# Shaping a nanobody against an acidic, helical surface

The target is a bacterial large polyvalent protein-associated domain-containing protein, or possibly one domain of it.

Target sequence: MVLEELLKHDETFRYQLLSRMVEDCNYYLGYGNRNTRDLWANDEWEQIEIMQALYESFPPEKKPEWLTPDDILGYGERMLTPLGEI

Starting nanobody: QVQLVESGGGLVQTGDSLRLSCAASGRLSIINAMGWFRQAPGKERELVAAIILSDGSTYYADFAKGRFTISRDNAKNMLYLRMSSLKPEDTAVYYCAAKYRTKYLDHRLVYPYWGQGTQVTVSS

Modelled complex:
Amino acid sequence: MVLEELLKHDETFRYQLLSRMVEDCNYYLGYGNRNTRDLWANDEWEQIEIMQALYESFPPEKKPEWLTPDDILGYGERMLTPLGEI
Amino acid sequence: QVQLVESGGGLVQTGDSLRLSCAASGRLSIINAMGWFRQAPGKERELVAAIILSDGSTYYADFAKGRFTISRDNAKNMLYLRMSSLKPEDTAVYYCAAKYRTKYLDHRLVYPYWGQGTQVTVSS
Repeated sequence: MVLEELLKHDETFRYQLLSRMVEDCNYYLGYGNRNTRDLWANDEWEQIEIMQALYESFPPEKKPEWLTPDDILGYGERMLTPLGEI
Repeated sequence: QVQLVESGGGLVQTGDSLRLSCAASGRLSIINAMGWFRQAPGKERELVAAIILSDGSTYYADFAKGRFTISRDNAKNMLYLRMSSLKPEDTAVYYCAAKYRTKYLDHRLVYPYWGQGTQVTVSS
């Protein structure tokens, strides 16, 4: 499974991937005009889920200082659009 | 934002039954699965049971099968865990949790929303 494989990587890999995925979200929400293909996971729901898991995989002292749990929740709220929601 | 509030914990004896409740509020439209986790002192938080909100499919940890039932009241946005035949090893803090997708139901790291927890203590 993709998530389990990602979580087995060392801290450097997971940190760099999380950073790249956050940059992908920023581009997606800005100049990327919500183009799903600009996301590392190529799917909004999977993107946010992997970011959540990568972030929480770090012990508190190793979490990126430039990112908070609320930031990741915010990406979810802005990027995820359930069917039927207007 | 999604908020989850557990209730119903307490001190019970071996063999007793107990029902936990979780009130959910906020933007629930982006939530597609919910679950109960538990954490005993010195142990990692582990899945007890999960439910897929769209079709009501349920999943149980092996220790919970046959003893615990997860259910949801959609009208009240309540999640329940009915626990029967309780044992001292069921002693833990029980957490309600919610997530975006229906995959990885047993992976605590993919749950962005958690309640504060409710203590269940089972004495012999």

The site is mostly helical, with the target's acidic Glu46, Glu49, Glu77 and Glu85 near its hydrophobic Trp45, Ile48, Leu73 and Leu80. The nanobody's CDR3 loop covers most of it, while CDR1 meets the target's C-terminal end. Residues are numbered sequentially along each chain, not by an antibody scheme.

All structures and effects here are computed, and none is confirmed by experiment. Each step mutates the template, the best binder so far, and is compared with it.

## CDR1 and the core of CDR3

Step 1. When Arg27 to Tyr, Asn32 to Arg and Lys99 to Leu are introduced, the predicted complex is weaker. The binder's Arg27 forms a salt bridge with target Glu85 and hydrogen bonds to the target's backbone, whereas Tyr27 only rests against target Pro82. Leu99 gives up the salt bridge to target Glu49, and position 32 just grazes target Trp45 either way. Losing two charge pairs on an acidic surface is the likely cost.

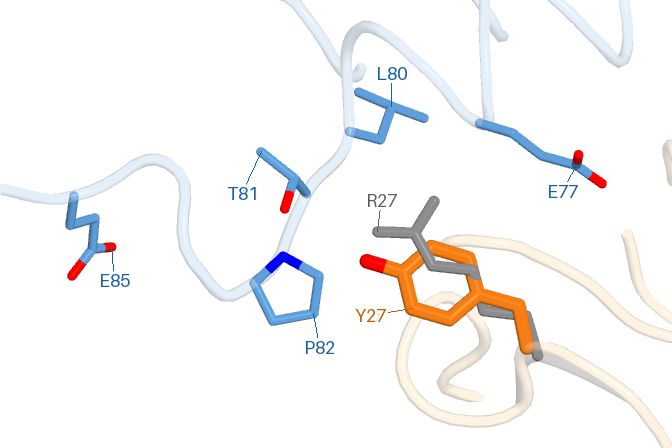
Arg27 to Tyr near target Glu77, Pro82 and Glu85, with the old side chain gray, the new one orange and target residues blue. Each close-up shows one of several predicted models, with close polar atoms joined by dashes; only those that persist from model to model count as bonds in the text.

Step 2. Where Tyr100 to Leu, Tyr104 to Ala and Val110 to Arg are made, predicted affinity falls steeply. In the template, Tyr100 lies against target Trp45, Ile48 and Leu80, Tyr104 against target Met1 and Leu3, and Val110 against target Glu49. The variant cannot be placed reliably, so its contacts are unknown, though removing two aromatic rings plausibly costs packing.

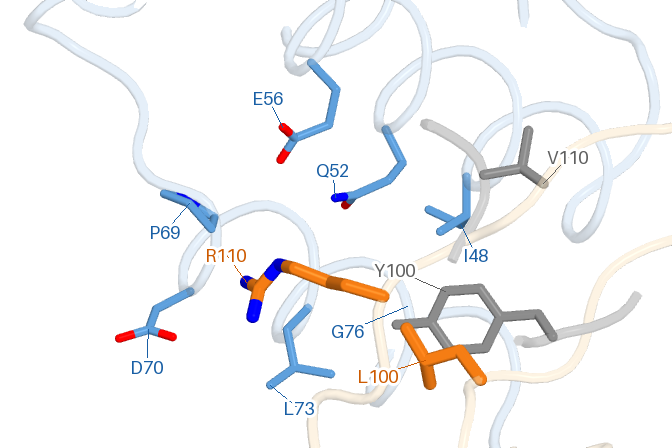
Tyr100 to Leu and Val110 to Arg, with target Ile48, Gln52, Glu56 and Leu73.

Step 3. The sequence containing Tyr104 to Gly, Leu109 to Tyr and Val110 to Thr is predicted to bind far more loosely. It drops the ring at 104, enlarges the side chain that meets target Ala53, Glu56 and Ser57, and makes position 110 more polar. No dependable structure emerges to separate these effects, and the starting design remains the template.

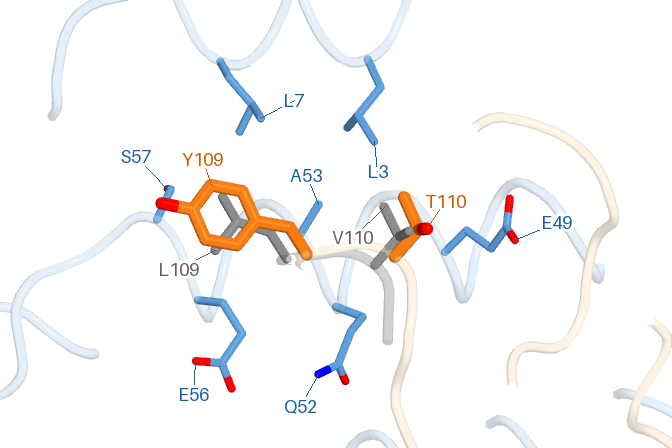
Leu109 to Tyr and Val110 to Thr, with target Glu49, Ala53, Glu56 and Ser57.

Step 4. Summed up briefly, the prediction for Arg101 to Ser with Pro112 to Leu is much better. The binder's Arg101 lies along target Trp45, Glu46 and Glu49, forming a salt bridge with the last. Ser101 instead hydrogen bonds to Glu49 through both side chain and backbone, and binder Tyr100 adds another backbone bond to it. Leu112 keeps proline's contact with target Gln52 and also reaches Leu73. Elsewhere, binder Arg27 gains a salt bridge to target Glu77, while binder Leu109 leaves target Glu56.

A small serine may let the loop settle around the glutamate while leucine adds hydrophobic contact, but neither can be credited alone. Both enter the template.

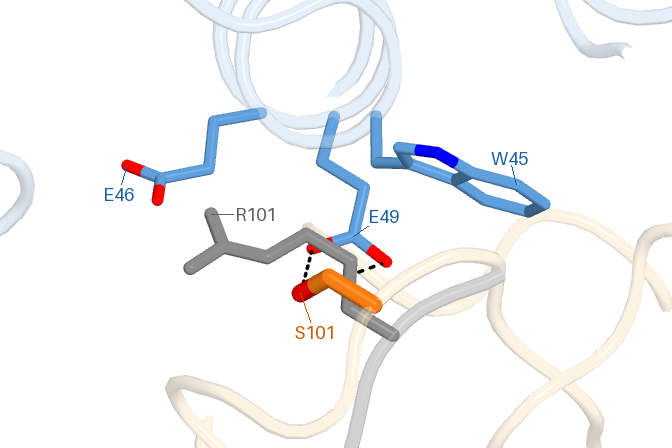
Arg101 to Ser, with target Trp45, Glu46 and Glu49.

## The edges of the site

Step 5. When Ser29 to Gly is introduced, the modelled complex is about as tight as before. Serine's hydrogen bond to target Glu85 disappears, and glycine makes no lasting contact. That bond seems to be worth little, as is common where water competes for the same partners. The template keeps Ser29.

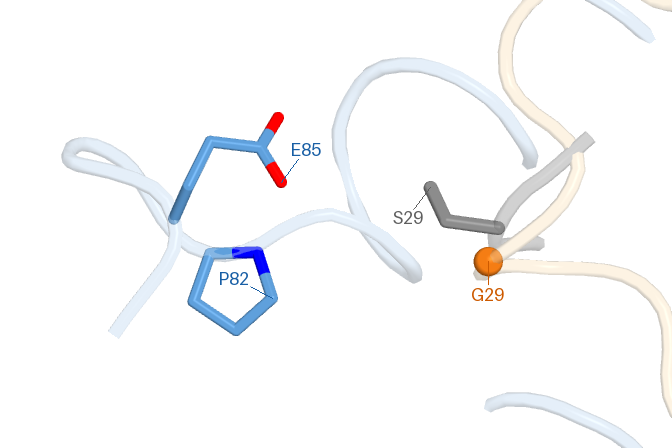
Ser29 to Gly, with target Pro82 and Glu85.

Step 6. Where Tyr104 to Trp is made, the binder's predicted affinity climbs. Tyrosine touches target Leu3 and hydrogen bonds to its backbone. Tryptophan loses that bond but spreads across target Met1, Leu3, Glu46, Glu49 and Ile50, and binder Val110 now touches Leu3 too. The broader ring probably fills the space between the target's N-terminus and its Glu49 helix more completely. Trp104 joins the template.

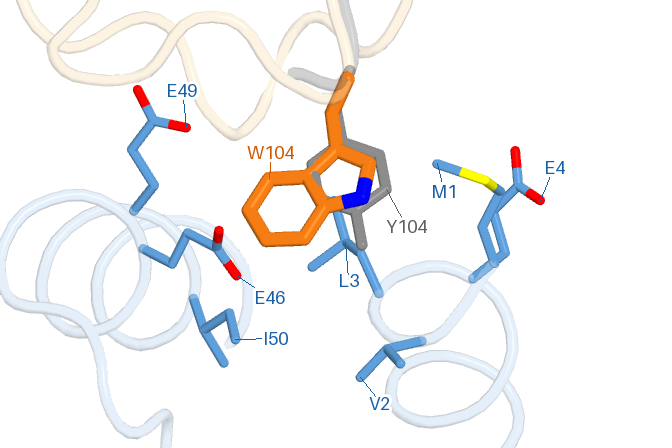
Tyr104 to Trp, with target Met1, Leu3, Glu46, Glu49 and Ile50.

Step 7. The sequence containing Lys103 to Tyr, Leu112 to Asn and Tyr113 to Val is expected to bind much more loosely. The template's Lys103 forms a salt bridge with target Glu46, while its Leu112 and Tyr113 both cover target Leu73. The variant's placement is uncertain, but losing the charge and thinning that hydrophobic cover could each contribute.

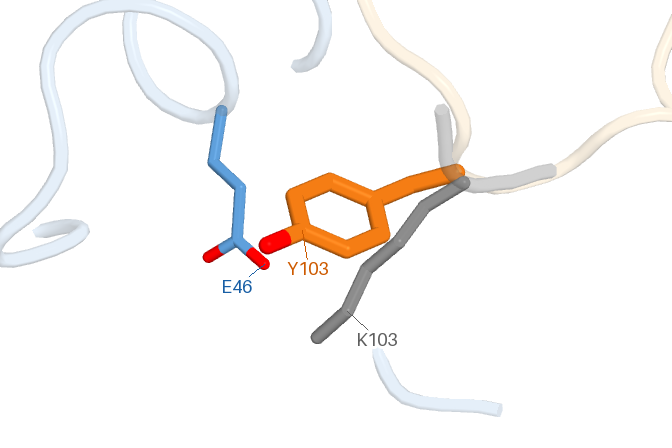
Lys103 to Tyr, with target Glu46.

Step 8. In a word, the prediction for Leu109 to Val is neutral. Valine keeps the contact with target Ala53 and adds Glu56, while binder Lys99 loses its packing against target Glu49 and binder Val110 leaves target Leu3. Gains and losses may cancel, and the template is unchanged.

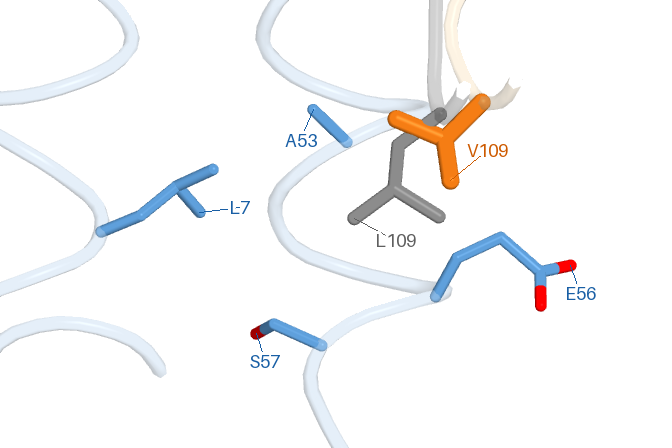
Leu109 to Val, with target Leu7, Ala53, Glu56 and Ser57.

Step 9. When Arg27 to Asn, Asn32 to Arg and Leu109 to Val are introduced, the predicted complex is tighter. Asn27 trades salt bridges with target Glu77 and Glu85 for a hydrogen bond to Glu77, and retains one to target Thr81. Arg32 lies against target Trp45, which asparagine only brushes. Val109 adds contact with target Glu56 and a backbone hydrogen bond to Gln52. Binder Ile30 picks up target Thr81, while binder Val110 leaves target Leu3.

Since Val109 alone is neutral, the gain probably involves one or both CDR1 mutations. All three are carried forward.

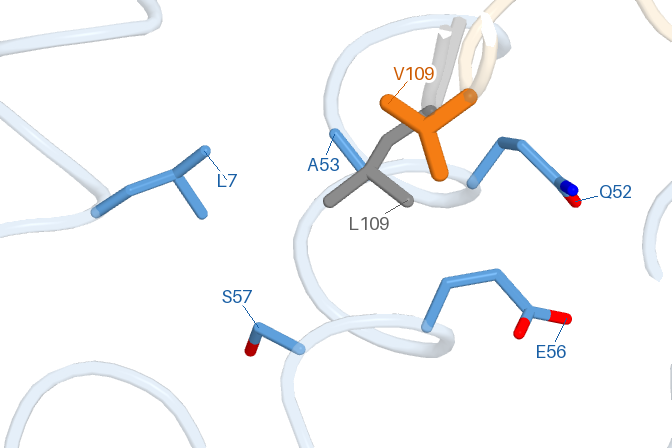
Leu109 to Val, with target Gln52, Ala53 and Glu56.

## CDR3 along the target's Glu49 helix

Step 10. Where Lys99 to Phe, Tyr100 to Asp and Leu112 to Gly are made, computed affinity drops sharply. The template's Tyr100 nestles among target Trp45, Ile48, Glu49, Gly76 and Leu80, so aspartate would bring a negative charge into a largely hydrophobic spot beside a glutamate. The binder also gives up the charge of Lys99 and the bulk of Leu112. These explanations are inferred, as the variant has no trustworthy bound structure.

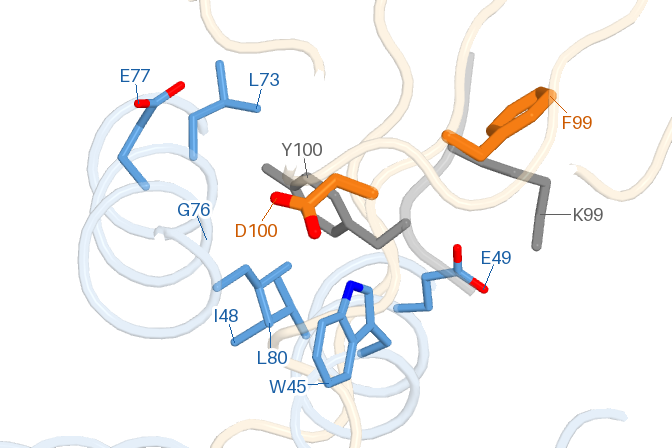
Tyr100 to Asp and Lys99 to Phe laid onto the template's pose, with target Trp45, Ile48, Glu49 and Leu80.

Step 11. The sequence containing Val110 to His is predicted to bind far more loosely. Histidine still touches target Glu49, but its neighbours in the binder suffer: Trp104 loses packing against that glutamate, His107 loses packing against target Glu4, and Val109 loses its backbone bond to target Gln52. The larger side chain appears to nudge the loop out of place.

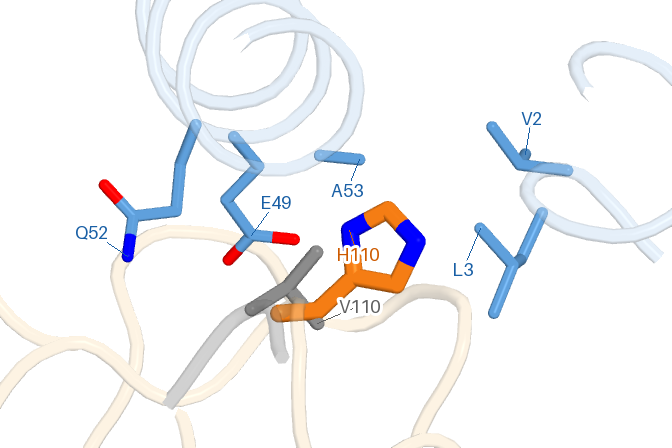
Val110 to His, with target Leu3, Glu49, Gln52 and Ala53.

Step 12. In short, the computed verdict on Ser101 to Pro with Leu112 to Phe is much worse. The template's Ser101 hydrogen bonds to target Glu49, and proline has neither a hydroxyl nor a backbone NH to offer. Phenylalanine may also be too bulky for leucine's place by target Gln52 and Leu73. Without a reliable model of the complex, both remain conjectures.

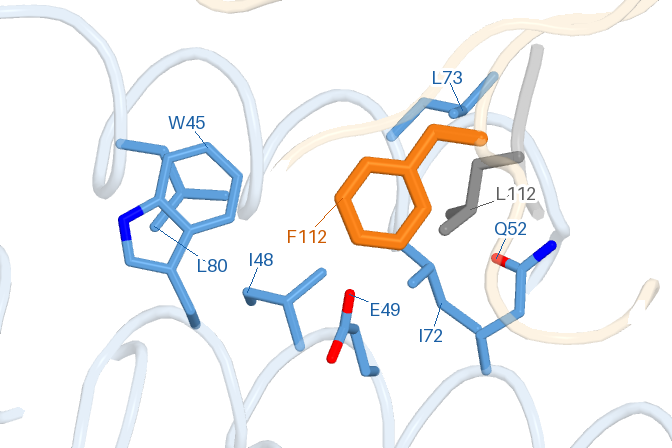
Leu112 to Phe, with target Ile48, Gln52, Ile72 and Leu73.

Step 13. When Arg32 to His, Lys99 to Glu and His107 to Trp are introduced, the predicted complex is far weaker. In the template, these positions respectively touch target Trp45, pair with target Glu49 and hydrogen bond to target Glu4. The new contacts are unresolved. Repulsion between binder Glu99 and target Glu49 is a natural suspect, though the other mutations may share the blame.

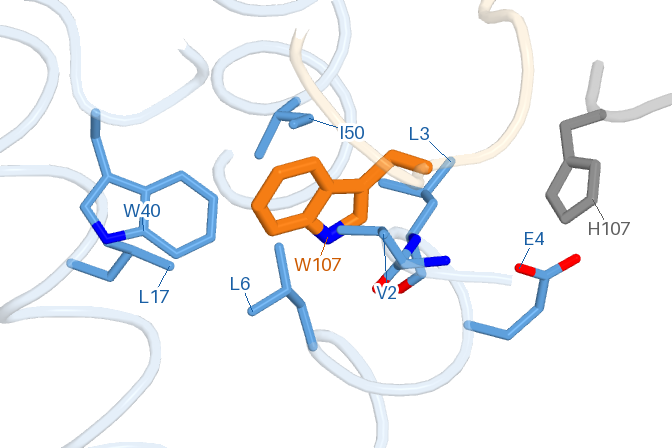
His107 to Trp laid onto the template's pose, with target Val2, Leu3, Glu4 and Leu6.

Step 14. Where Val110 to Phe is made, expected affinity plunges. Phenylalanine touches more of the target than valine does, adding Leu3 and Ala53 to Glu49. Yet binder His107 loses its packing and hydrogen bond with target Glu4, and binder Val109 again loses its bond to target Gln52. As with histidine, a ring here seems to cost the surrounding loop more than it gains locally. The template keeps Val110.

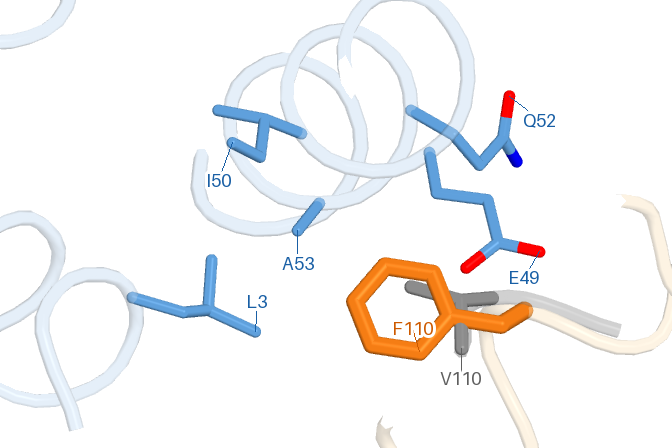
Val110 to Phe, with target Leu3, Glu49, Gln52 and Ala53.

## The CDR1 flank and the hydrophobic patch

Step 15. The sequence containing Asn27 to Asp and Tyr100 to Phe is modelled as binding more loosely. Phe100 keeps tyrosine's contacts and adds target Leu73. Asp27 still bonds to target Thr81, but loses target Glu77 and sits near the like charge of Glu85. Binder Ile30 shifts from target Thr81 to Glu77, and binder Val109 loses its bond to target Gln52. Repulsion is the more evident explanation, although the missing tyrosine hydroxyl cannot be ruled out.

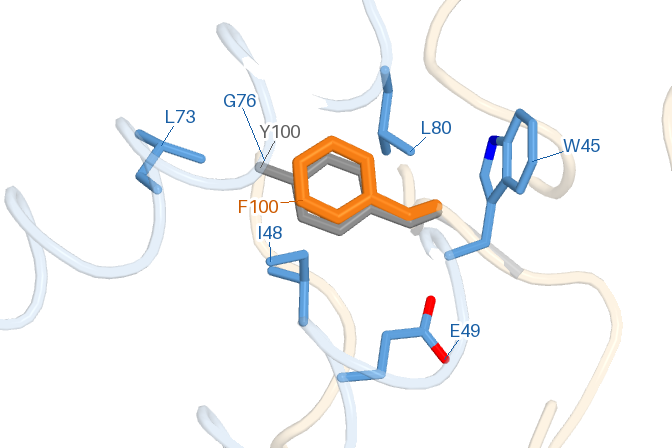
Tyr100 to Phe, with target Trp45, Ile48, Leu73 and Leu80.

Step 16. Put simply, Arg32 to Tyr, Ser101 to Lys and Leu112 to Gln together are predicted to be much worse. The template's Arg32 and Ser101 both touch target Trp45, and the variant finds no convincing fit. Lysine may disrupt serine's close bonding to target Glu49, and polar glutamine probably suits target Leu73 less well than leucine does.

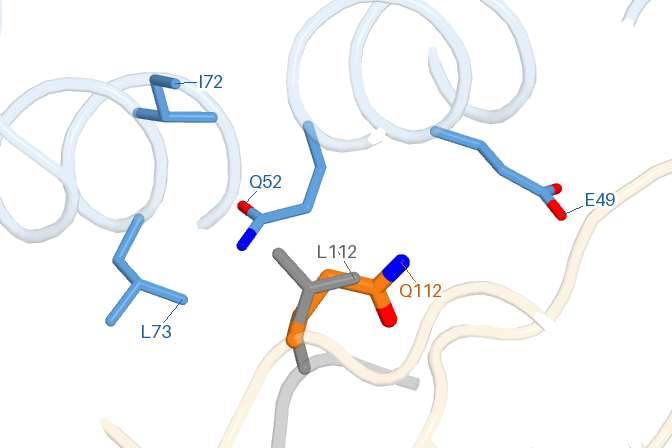
Leu112 to Gln, with target Glu49, Gln52, Ile72 and Leu73.

Step 17. Where Asn27 to Asp and Lys99 to Gln are made, predicted affinity falls a long way. The bound arrangement is unclear, but the mutations would put an acid near target Glu77 and Glu85 and remove the salt bridge to target Glu49. Both make the binder more negative, which likely disfavors this acidic site.

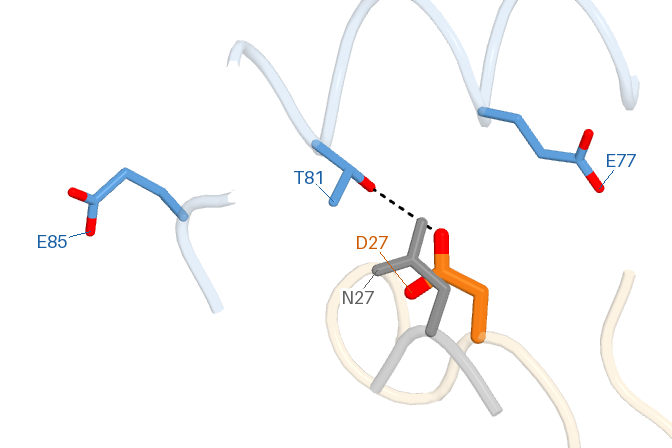
Asn27 to Asp, with target Glu77, Thr81 and Glu85.

## The whole interface

The best design is the template from step 9, predicted to bind far more tightly than the start. It carries Arg27 to Asn, Asn32 to Arg, Arg101 to Ser, Tyr104 to Trp, Leu109 to Val and Pro112 to Leu.

Final sequence: QVQLVESGGGLVQTGDSLRLSCAASGNLSIIRAMGWFRQAPGKERELVAAIILSDGSTYYADFAKGRFTISRDNAKNMLYLRMSSLKPEDTAVYYCAAKYSTKWLDHRVVYLYWGQGTQVTVSS

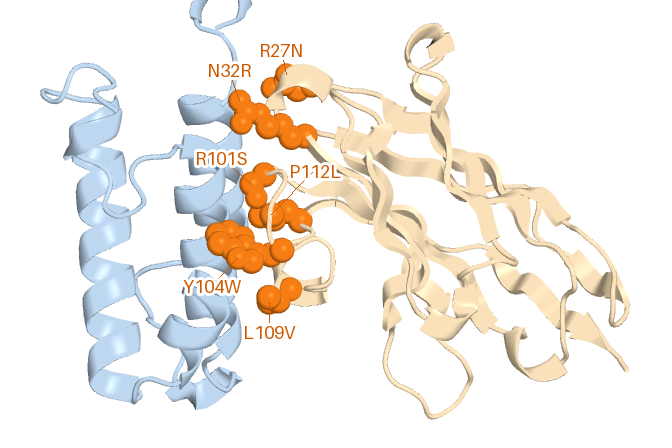
The final complex, with the target pale blue, the binder pale orange and side chains that differ from the start as orange spheres.

The predictions favor a CDR3 built around target Glu49, with a positive lysine at 99, a small hydrogen bond donor at 101 and backbone bonds from 100 and 101. Around that centre, they favor an aromatic ring at binder position 100 against target Trp45, Ile48 and Leu80, and a medium hydrophobic side chain at 112 reaching target Leu73. In CDR1, they favor neutral, polar Asn27 together with Arg32. These preferences all come from combined mutations, so their individual weights are uncertain.

Single mutations give the clearest guidance: the binder fares better with a broad tryptophan at 104, does best with compact, nonpolar valine at 110, and tolerates modest changes at 29 and 109. The predictions disfavor rings at 110, as well as combinations that remove Lys99, strip hydrophobic side chains from CDR3 or place acids at 27, 99 or 100, facing the target's glutamates.